The target is a ribbon-helix-helix domain-containing protein from Pseudomonadota.

Target sequence: MDNLYFDNPTSHYLPIQKSIRIQGHVTSISLEKLFWDLLDQIAESQGVKRNQFIASLYIEALNHHGDVKNFTSLLRSACVQHILSKENG

Starting nanobody, numbered sequentially along the chain: QLQLVESGGGLVQPGGSLRLSCEASGFTSEDTLTYWYRQAPGKQRELVAFIYSSGFTRYADSVKGRFTISRDNAKNTVYLQMNSLRPEDTAIYYCAKLDFSEDDANLYWGKGTPVTVSS

The predicted pose of the binder on its target:
């Protein structure tokens, strides 16, 4: 039986807060270390820095909806979709 | 001082091609993301394609296989090659640039170039 949920060398499920400035406004993001690591992997695959990728998603959501709600949920979803796309294809 | 100038729009018949250009001036950072957006009358603005300064690209599903975004770094210009045009591609096309200088992500917009696909 695989016990990956609690059997890790670091506390990957504990939230880490980081801030990013977009158009002069500071946005605070609280995500588990695992998701920060996944965001790094996505950004690297696109040849950009993590904050550039995060900012691009923020701006795209803002332009699409007129505001940004539940941004951490959007970020986690992007990470999961990234994993699913690599596993399936 | 920071400017984006779109060009290349016009009237074209269905099945035709156009090449849009977005020339940037006054930007000092090479760490940028350039978008093409479009807005048809009575519709919301929608993303068409984007390109990072790294060369990574992404396209809206509605234009995949027909449109190609590219970059000429020497000319500070991003292009959108539009092939197999359809009437539903009719819109004002906007260039937008997300600049990552000074630890801030700032979005700049061009004024737009109209594209009409009609017989």
């Amino acid at each position: 039986m695989d016990n990956l949920y609690f059997d890790n060398p670091t506390s990957h499920y504990l939230p880490i807060q980081k801030s990013i400035r977009i158009q002069g406004h500071v946005t605070s993001i609280s995500l588990e270390k695992l998701f920060w690591d996944l965001l790094d992997q996505i950004a690297e695959s696109q040849g950009v820095k993590r904050n550039q990728f995060i900012a691009s998603l923020y701006i795209e959501a803002l332009n699409h909806h007129g505001d940004v709600k539940n941004f951490t949920s959007l970020l986690r979803s992007a990470c999961v979709q990234h994993i699913l796309s690599k596993e399936n294809g | 001082q920071l400017q984006l100038v779109e060009s290349g729009g016009g009237l074209v018949q269905p099945g035709g091609s156009l090449r849009l250009s977005c020339e940037a001036s006054g930007f000092t950072s090479e760490d940028t993301l350039t978008y093409w957006y479009r807005q048809a009358p009575g519709k919301q603005r929608e993303l068409v394609a984007f390109i990072y300064s790294s060369g990574f690209t992404r396209y809206a599903d509605s234009v995949k296989g027909r449109f190609t975004i590219s970059r000429d770094n020497a000319k500070n210009t991003v292009y959108l090659q539009m092939n197999s045009l359809r009437p539903e591609d009719t819109a004002i096309y906007y260039c937008a640039k997300l600049d990552f200088s000074e630890d801030d992500a700032n979005l700049y917009w061009g004024k737009g170039t109209p594209v009409t696909v009609s017989s």

Every structure and every effect on binding here comes from a computer model's assessment of the interface, with nothing measured.

## Mutant 1

What does F56Y + D103E do to the nanobody, whose Phe56 rests against target Gln46 while Asp103 grazes target Arg21?

Result: Predicted binding is essentially unchanged, so the starting design remains the template. Both new residues keep the old contacts, and binder Leu47 now meets target Glu60.

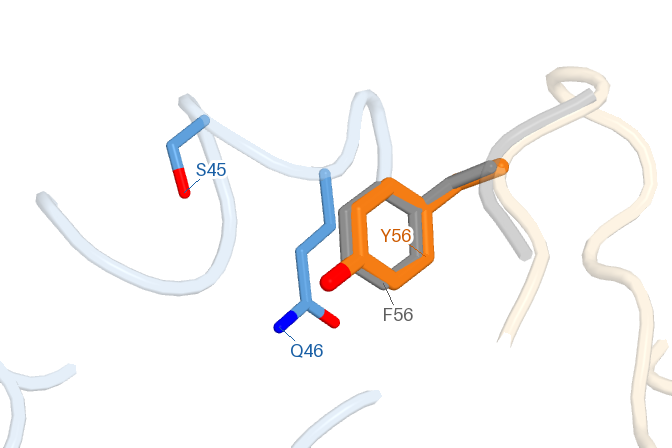
F56Y beside target Ser45 and Gln46, with the old side chain gray, the new one orange and target residues blue. In every panel, a dashed line is a polar contact in that particular model; the description keeps to bonds found in a majority of the models.

## Mutant 2

Binder Tyr52 touches target Gln46 and Val48 and hydrogen-bonds to Ser56. Binder Asp99 has no steady partner, while Ala105 touches target Ile22 and pairs backbones with Arg21 and Gln23. How does Y52W + D99Q + A105S fare?

Result: It far outperforms in silico and becomes the template. Trp52 hydrogen-bonds to target Gln46 and covers Val48, Gln52, Phe53 and Ser56. Ser105 keeps the backbone pairing, and Gln99 stays unengaged. The broader indole ring is a plausible contributor, though no mutation is tested alone.

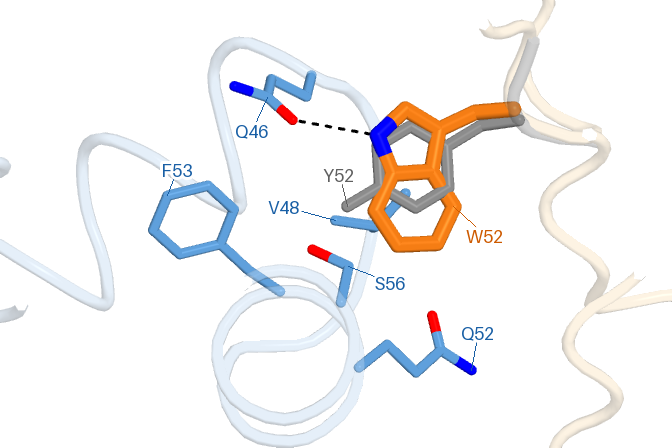
Y52W among target Gln46, Val48, Gln52, Phe53 and Ser56.

## Mutant 3

Binder Phe56 leans on target Gln46, and Leu98 on target Ser56 and Ile59. Binder Asp104 touches target Arg21 and hydrogen-bonds to the Gln23 and Gly24 backbone. What follows from F56H + L98F + D104F?

Result: The mutant is predicted to diminish binding sharply. It cannot be placed reliably on the target, so contacts offer no explanation.

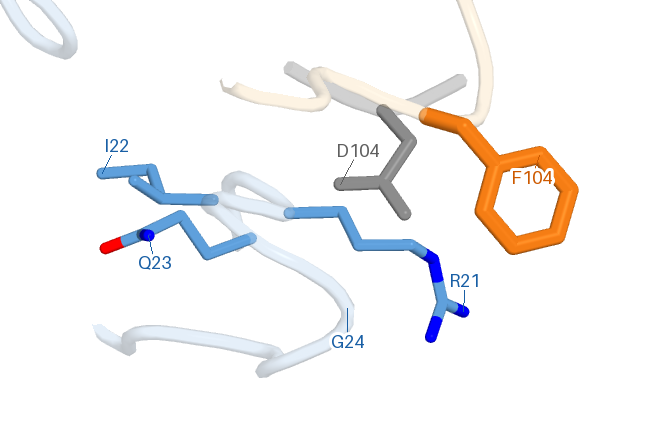
D104F beside target Arg21 through Gly24.

## Mutant 4

What about R58N + L98Y, where Arg58 brushes target Gln46 and Leu98 sits against target Ser56 and Ile59?

Result: It underperforms badly in silico. Asn58 has no steady contact, Tyr98 meets target Ala55 and Ile59, and binder Asp104 loses its hydrogen bonds to the target backbone. The bulkier ring may displace CDR3, the nanobody's third binding loop.

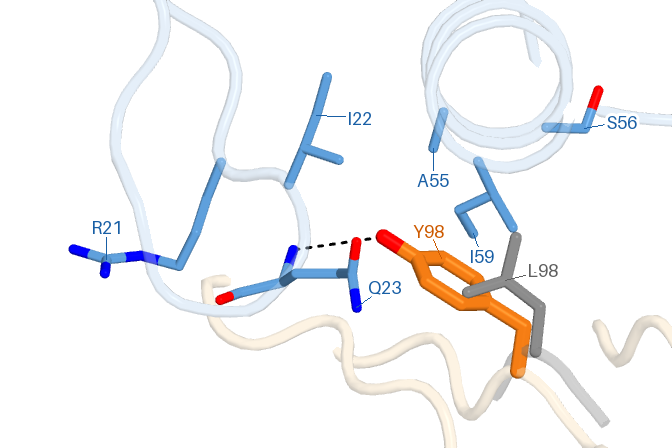
L98Y near target Gln23, Ala55, Ser56 and Ile59.

## Mutant 5

Binder Trp52 covers the patch around target Val48, Ser54 hydrogen-bonds to target Gln46's backbone, and Arg58 skims that same glutamine. How does W52L + S54T + R58W compare?

Result: Predicted binding is greatly diminished, with no dependable placement. Losing the indole may matter, but the three effects cannot be separated.

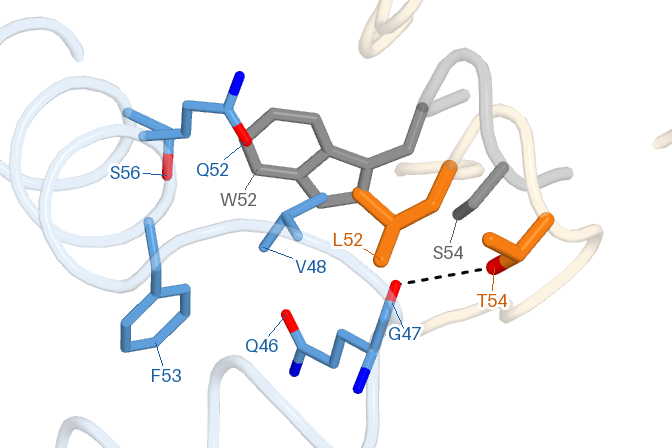
W52L + S54T near target Gln46, Gly47, Val48 and Phe53.

## Mutant 6

With Leu98 against target Ser56 and Ile59, and Asp104 holding the target's Gln23 and Gly24 backbone, what does L98Q + D104Y do?

Result: It falls far short of the template in silico. The modelled complex is too uncertain to show why.

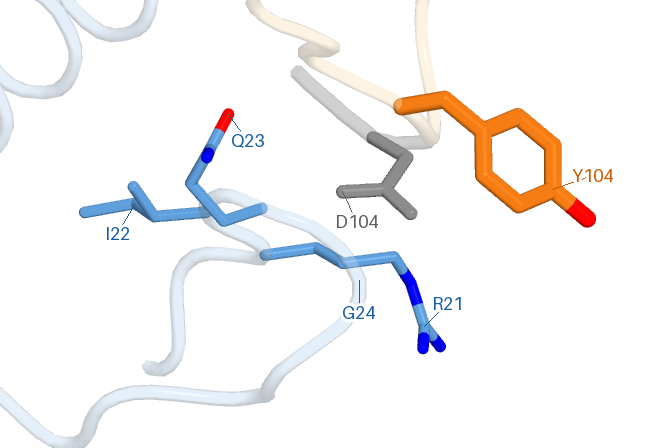
D104Y alongside target Arg21 through Gly24.

## Mutant 7

Binder Leu33 contacts target Ser56, and Phe100 lies against target Gln52. What is the effect of L33H + F100S?

Result: The pair is predicted to diminish binding substantially. His33 meets target Val48, while Ser100 hardly reaches target Gln52. Despite some new contacts elsewhere, binder Tyr35 and Trp52 lose their hydrogen bonds to target Glu60 and Gln46, respectively, suggesting a shifted fit.

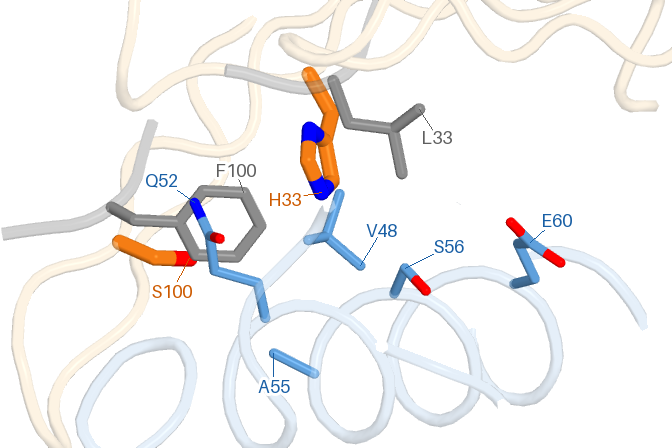
L33H + F100S near target Val48, Gln52, Ser56 and Glu60.

## Mutant 8

Binder Tyr35 hydrogen-bonds to target Glu60, Leu98 touches target Ser56 and Ile59, and Asp104 grips the target backbone at Gln23 and Gly24. Where does Y35H + L98R + D104Y land?

Result: It heavily underperforms in silico and has no trustworthy placement. Putting a charge beside hydrophobic target Ile59 is one possible cost.

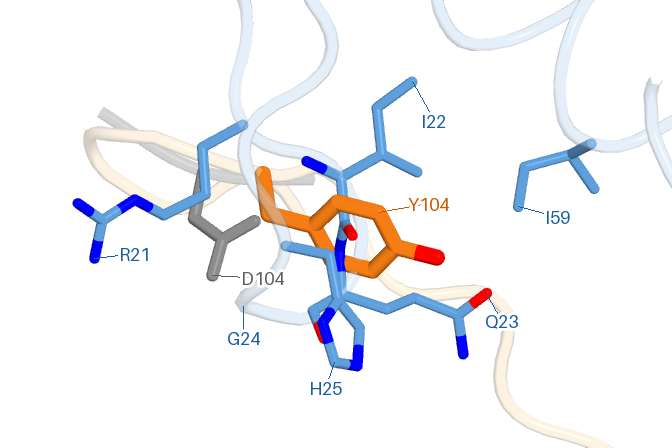
D104Y, laid onto the template's pose, near target Arg21 through His25 and Ile59.

## Mutant 9

What happens with D103E + D104Y, given that Asp103 grazes target Arg21 and Asp104 bonds to the target's Gln23 and Gly24 backbone?

Result: Predicted binding diminishes steeply. Glu103 remains peripheral, Tyr104 touches target Arg21 without the backbone bonds, and binder Tyr35 loses its bond to target Glu60. Since mutant 1 tolerates D103E, D104Y is the likelier cause: a compact carboxylate suits backbone NH groups better than a bulky ring does.

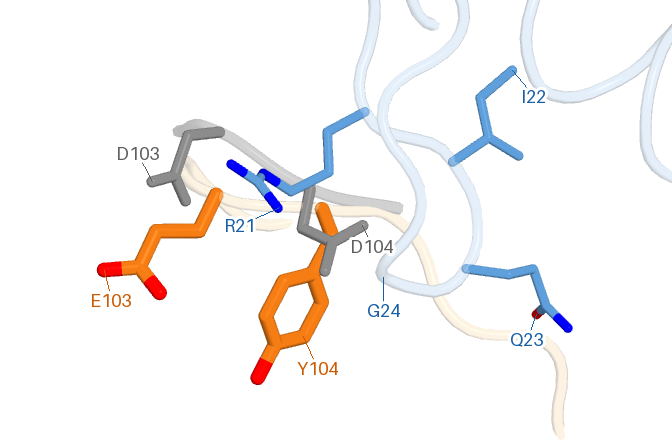
D103E + D104Y beside target Arg21 through Gly24.

## Mutant 10

Binder Thr32 has no steady target contact, and Phe56 rests on target Gln46. How does T32S + F56Y perform?

Result: It is predicted to boost binding and becomes the template. Ser32 stays unengaged and Tyr56 keeps the same partner, so the contacts leave the gain unexplained.

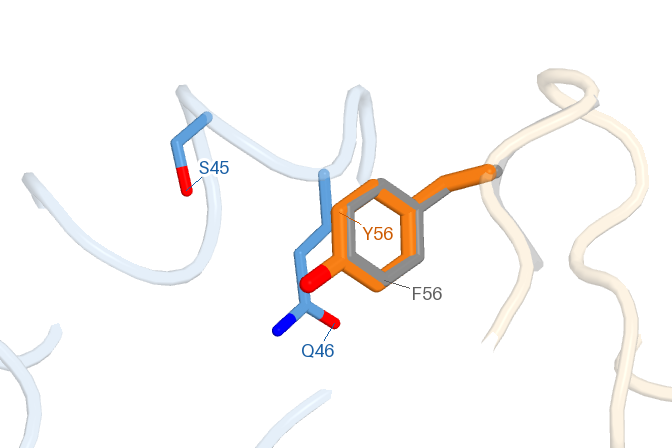
F56Y next to target Ser45 and Gln46.

## Mutant 11

Binder Ser105 pairs backbones with target Gln23, while Leu107 touches target Ile59. What comes of S105N + L107W?

Result: The mutant underperforms in silico. Asn105 hydrogen-bonds to the backbone of target Arg21 and Gln23, and Trp107 reaches target Ile59 and Asn63. These added contacts do not account for the decline.

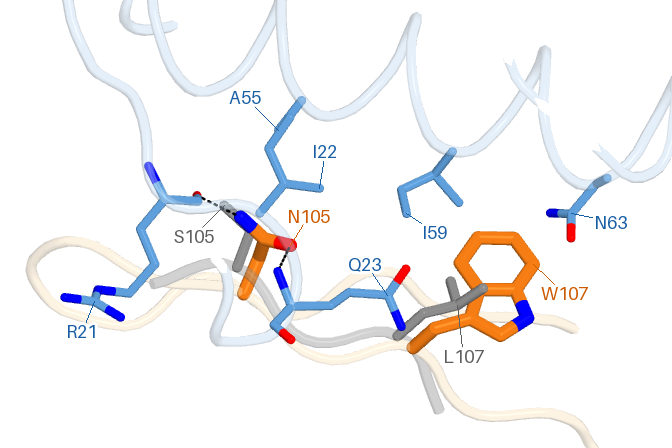
S105N + L107W near target Arg21, Gln23, Ile59 and Asn63.

## Mutant 12

What about T57I + L107F, where Thr57 lacks a steady partner and Leu107 leans on target Ile59?

Result: It outperforms in silico, and both mutations join the template. Phe107 spans target Gln23, Ile59 and Asn63, its backbone hydrogen-bonding to Gln23, and binder Leu98 picks up target Ala55. With Ile57 still unengaged, the phenyl ring's fit seems the likelier reason, though it is not isolated.

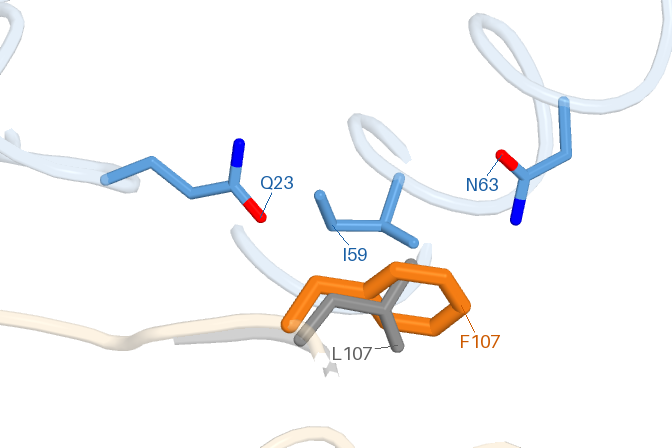
L107F among target Gln23, Ile59 and Asn63.

## Mutant 13

Binder Asp31 hydrogen-bonds to target Gln52, and Tyr56 lies on target Gln46. What does D31E + Y56F change?

Result: Predicted binding holds about level, and the template stays. The longer Glu31 keeps the hydrogen bond and adds a salt bridge to target Lys49, while Phe56 still meets target Gln46. Competition from water may leave that salt bridge worth little.

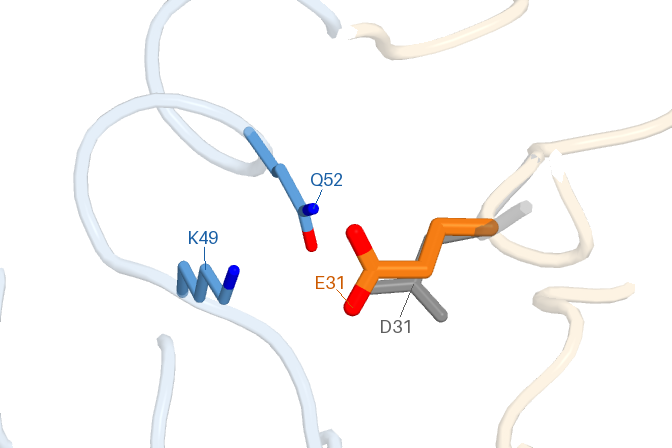
D31E beside target Lys49 and Gln52.

## Mutant 14

Binder Trp52 covers target Val48, Gln52, Phe53 and Ser56 and hydrogen-bonds to Gln46, which binder Tyr56 also touches. How does W52F + Y56F compare?

Result: It is predicted to diminish binding greatly. Phe52 retains only target Val48, Phe56 keeps its partner, and target Glu60 trades a hydrogen bond with binder Tyr35 for a salt bridge with binder Arg58. Mutant 13 tolerates Y56F, which points to losing tryptophan's breadth and ring NH.

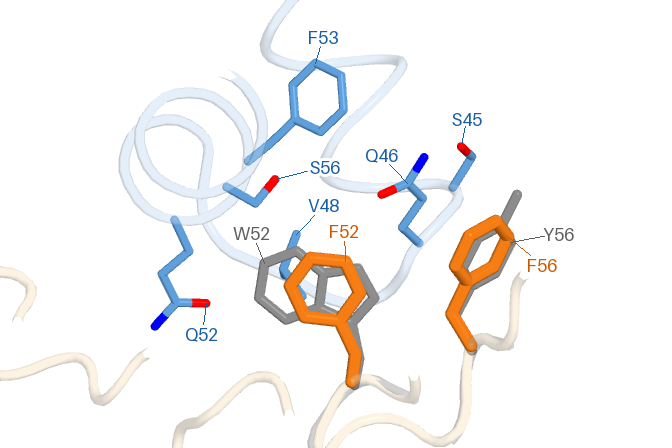
W52F + Y56F near target Gln46, Val48, Gln52, Phe53 and Ser56.

## Mutant 15

With Tyr56 on target Gln46, and Phe107 against target Gln23, Ile59 and Asn63, what does Y56V + F107Y do?

Result: It underperforms by a wide margin in silico. Val56 still touches target Gln46, while Tyr107 hydrogen-bonds to target Asn63 but leaves Gln23. The hydroxyl may pull the ring out of position, or losing the aromatic at 56 may hurt.

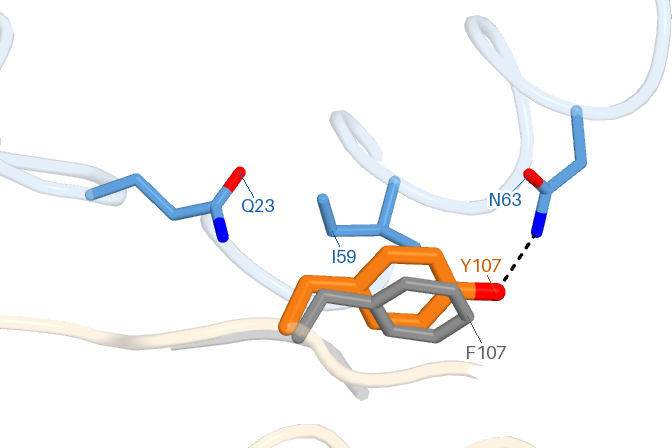
F107Y among target Gln23, Ile59 and Asn63.

## Mutant 16

Binder Phe100 rests on target Gln52, and Asn106 skims target Gln23 and Gly24. How does F100Q + N106H fare?

Result: Predicted binding is sharply diminished. Gln100 only grazes target Gln52, as His106 does target Gln23. Binder Asp31 now holds target Gln52 only through its own backbone, and Leu98 leaves target Ile59. As in mutant 7, removing the Phe100 ring may unsettle its neighbours.

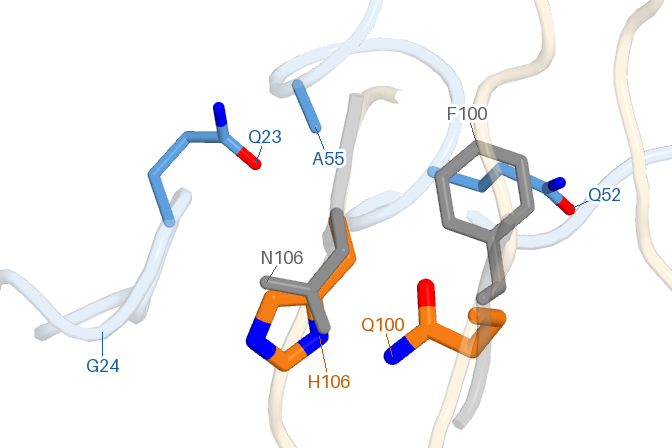
F100Q + N106H near target Gln23, Gly24, Gln52 and Ala55.

## What this target wants

The best design is mutant 12, which far outperforms the start in silico and carries T32S + Y52W + F56Y + T57I + D99Q + A105S + L107F.

Final sequence: QLQLVESGGGLVQPGGSLRLSCEASGFTSEDSLTYWYRQAPGKQRELVAFIWSSGYIRYADSVKGRFTISRDNAKNTVYLQMNSLRPEDTAIYYCAKLQFSEDDSNFYWGKGTPVTVSS

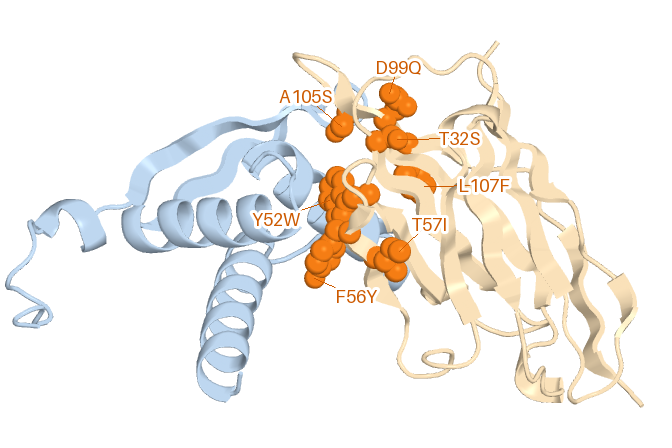
The final complex, with the target pale blue, the binder pale orange and side chains that differ from the start as orange spheres.

The predictions favor well-fitted nonpolar side chains against the target's helical surface: tryptophan at binder position 52 by target Val48 and Phe53, leucine at 98 and phenylalanine at 107 around target Ile59, and phenylalanine at 100 on target Gln52. Either tyrosine or phenylalanine appears to suit position 56.

Polar contacts complete the modelled interface. Binder Asp104 and the Ser105 backbone hold the target backbone from Arg21 to Gly24. Binder Asp31, Tyr35, Tyr37 and Ser54 hydrogen-bond to target Gln52, Glu60, Asn63 and Gln46, respectively, and framework Trp109 also rests on target Asn63.

The predictions disfavor mutants with leucine or phenylalanine at 52, aromatic or polar residues at 98, polar residues at 100, aromatics at 104, or tyrosine or tryptophan at 107. Because each of these comes with other mutations, the individual preferences remain inferences.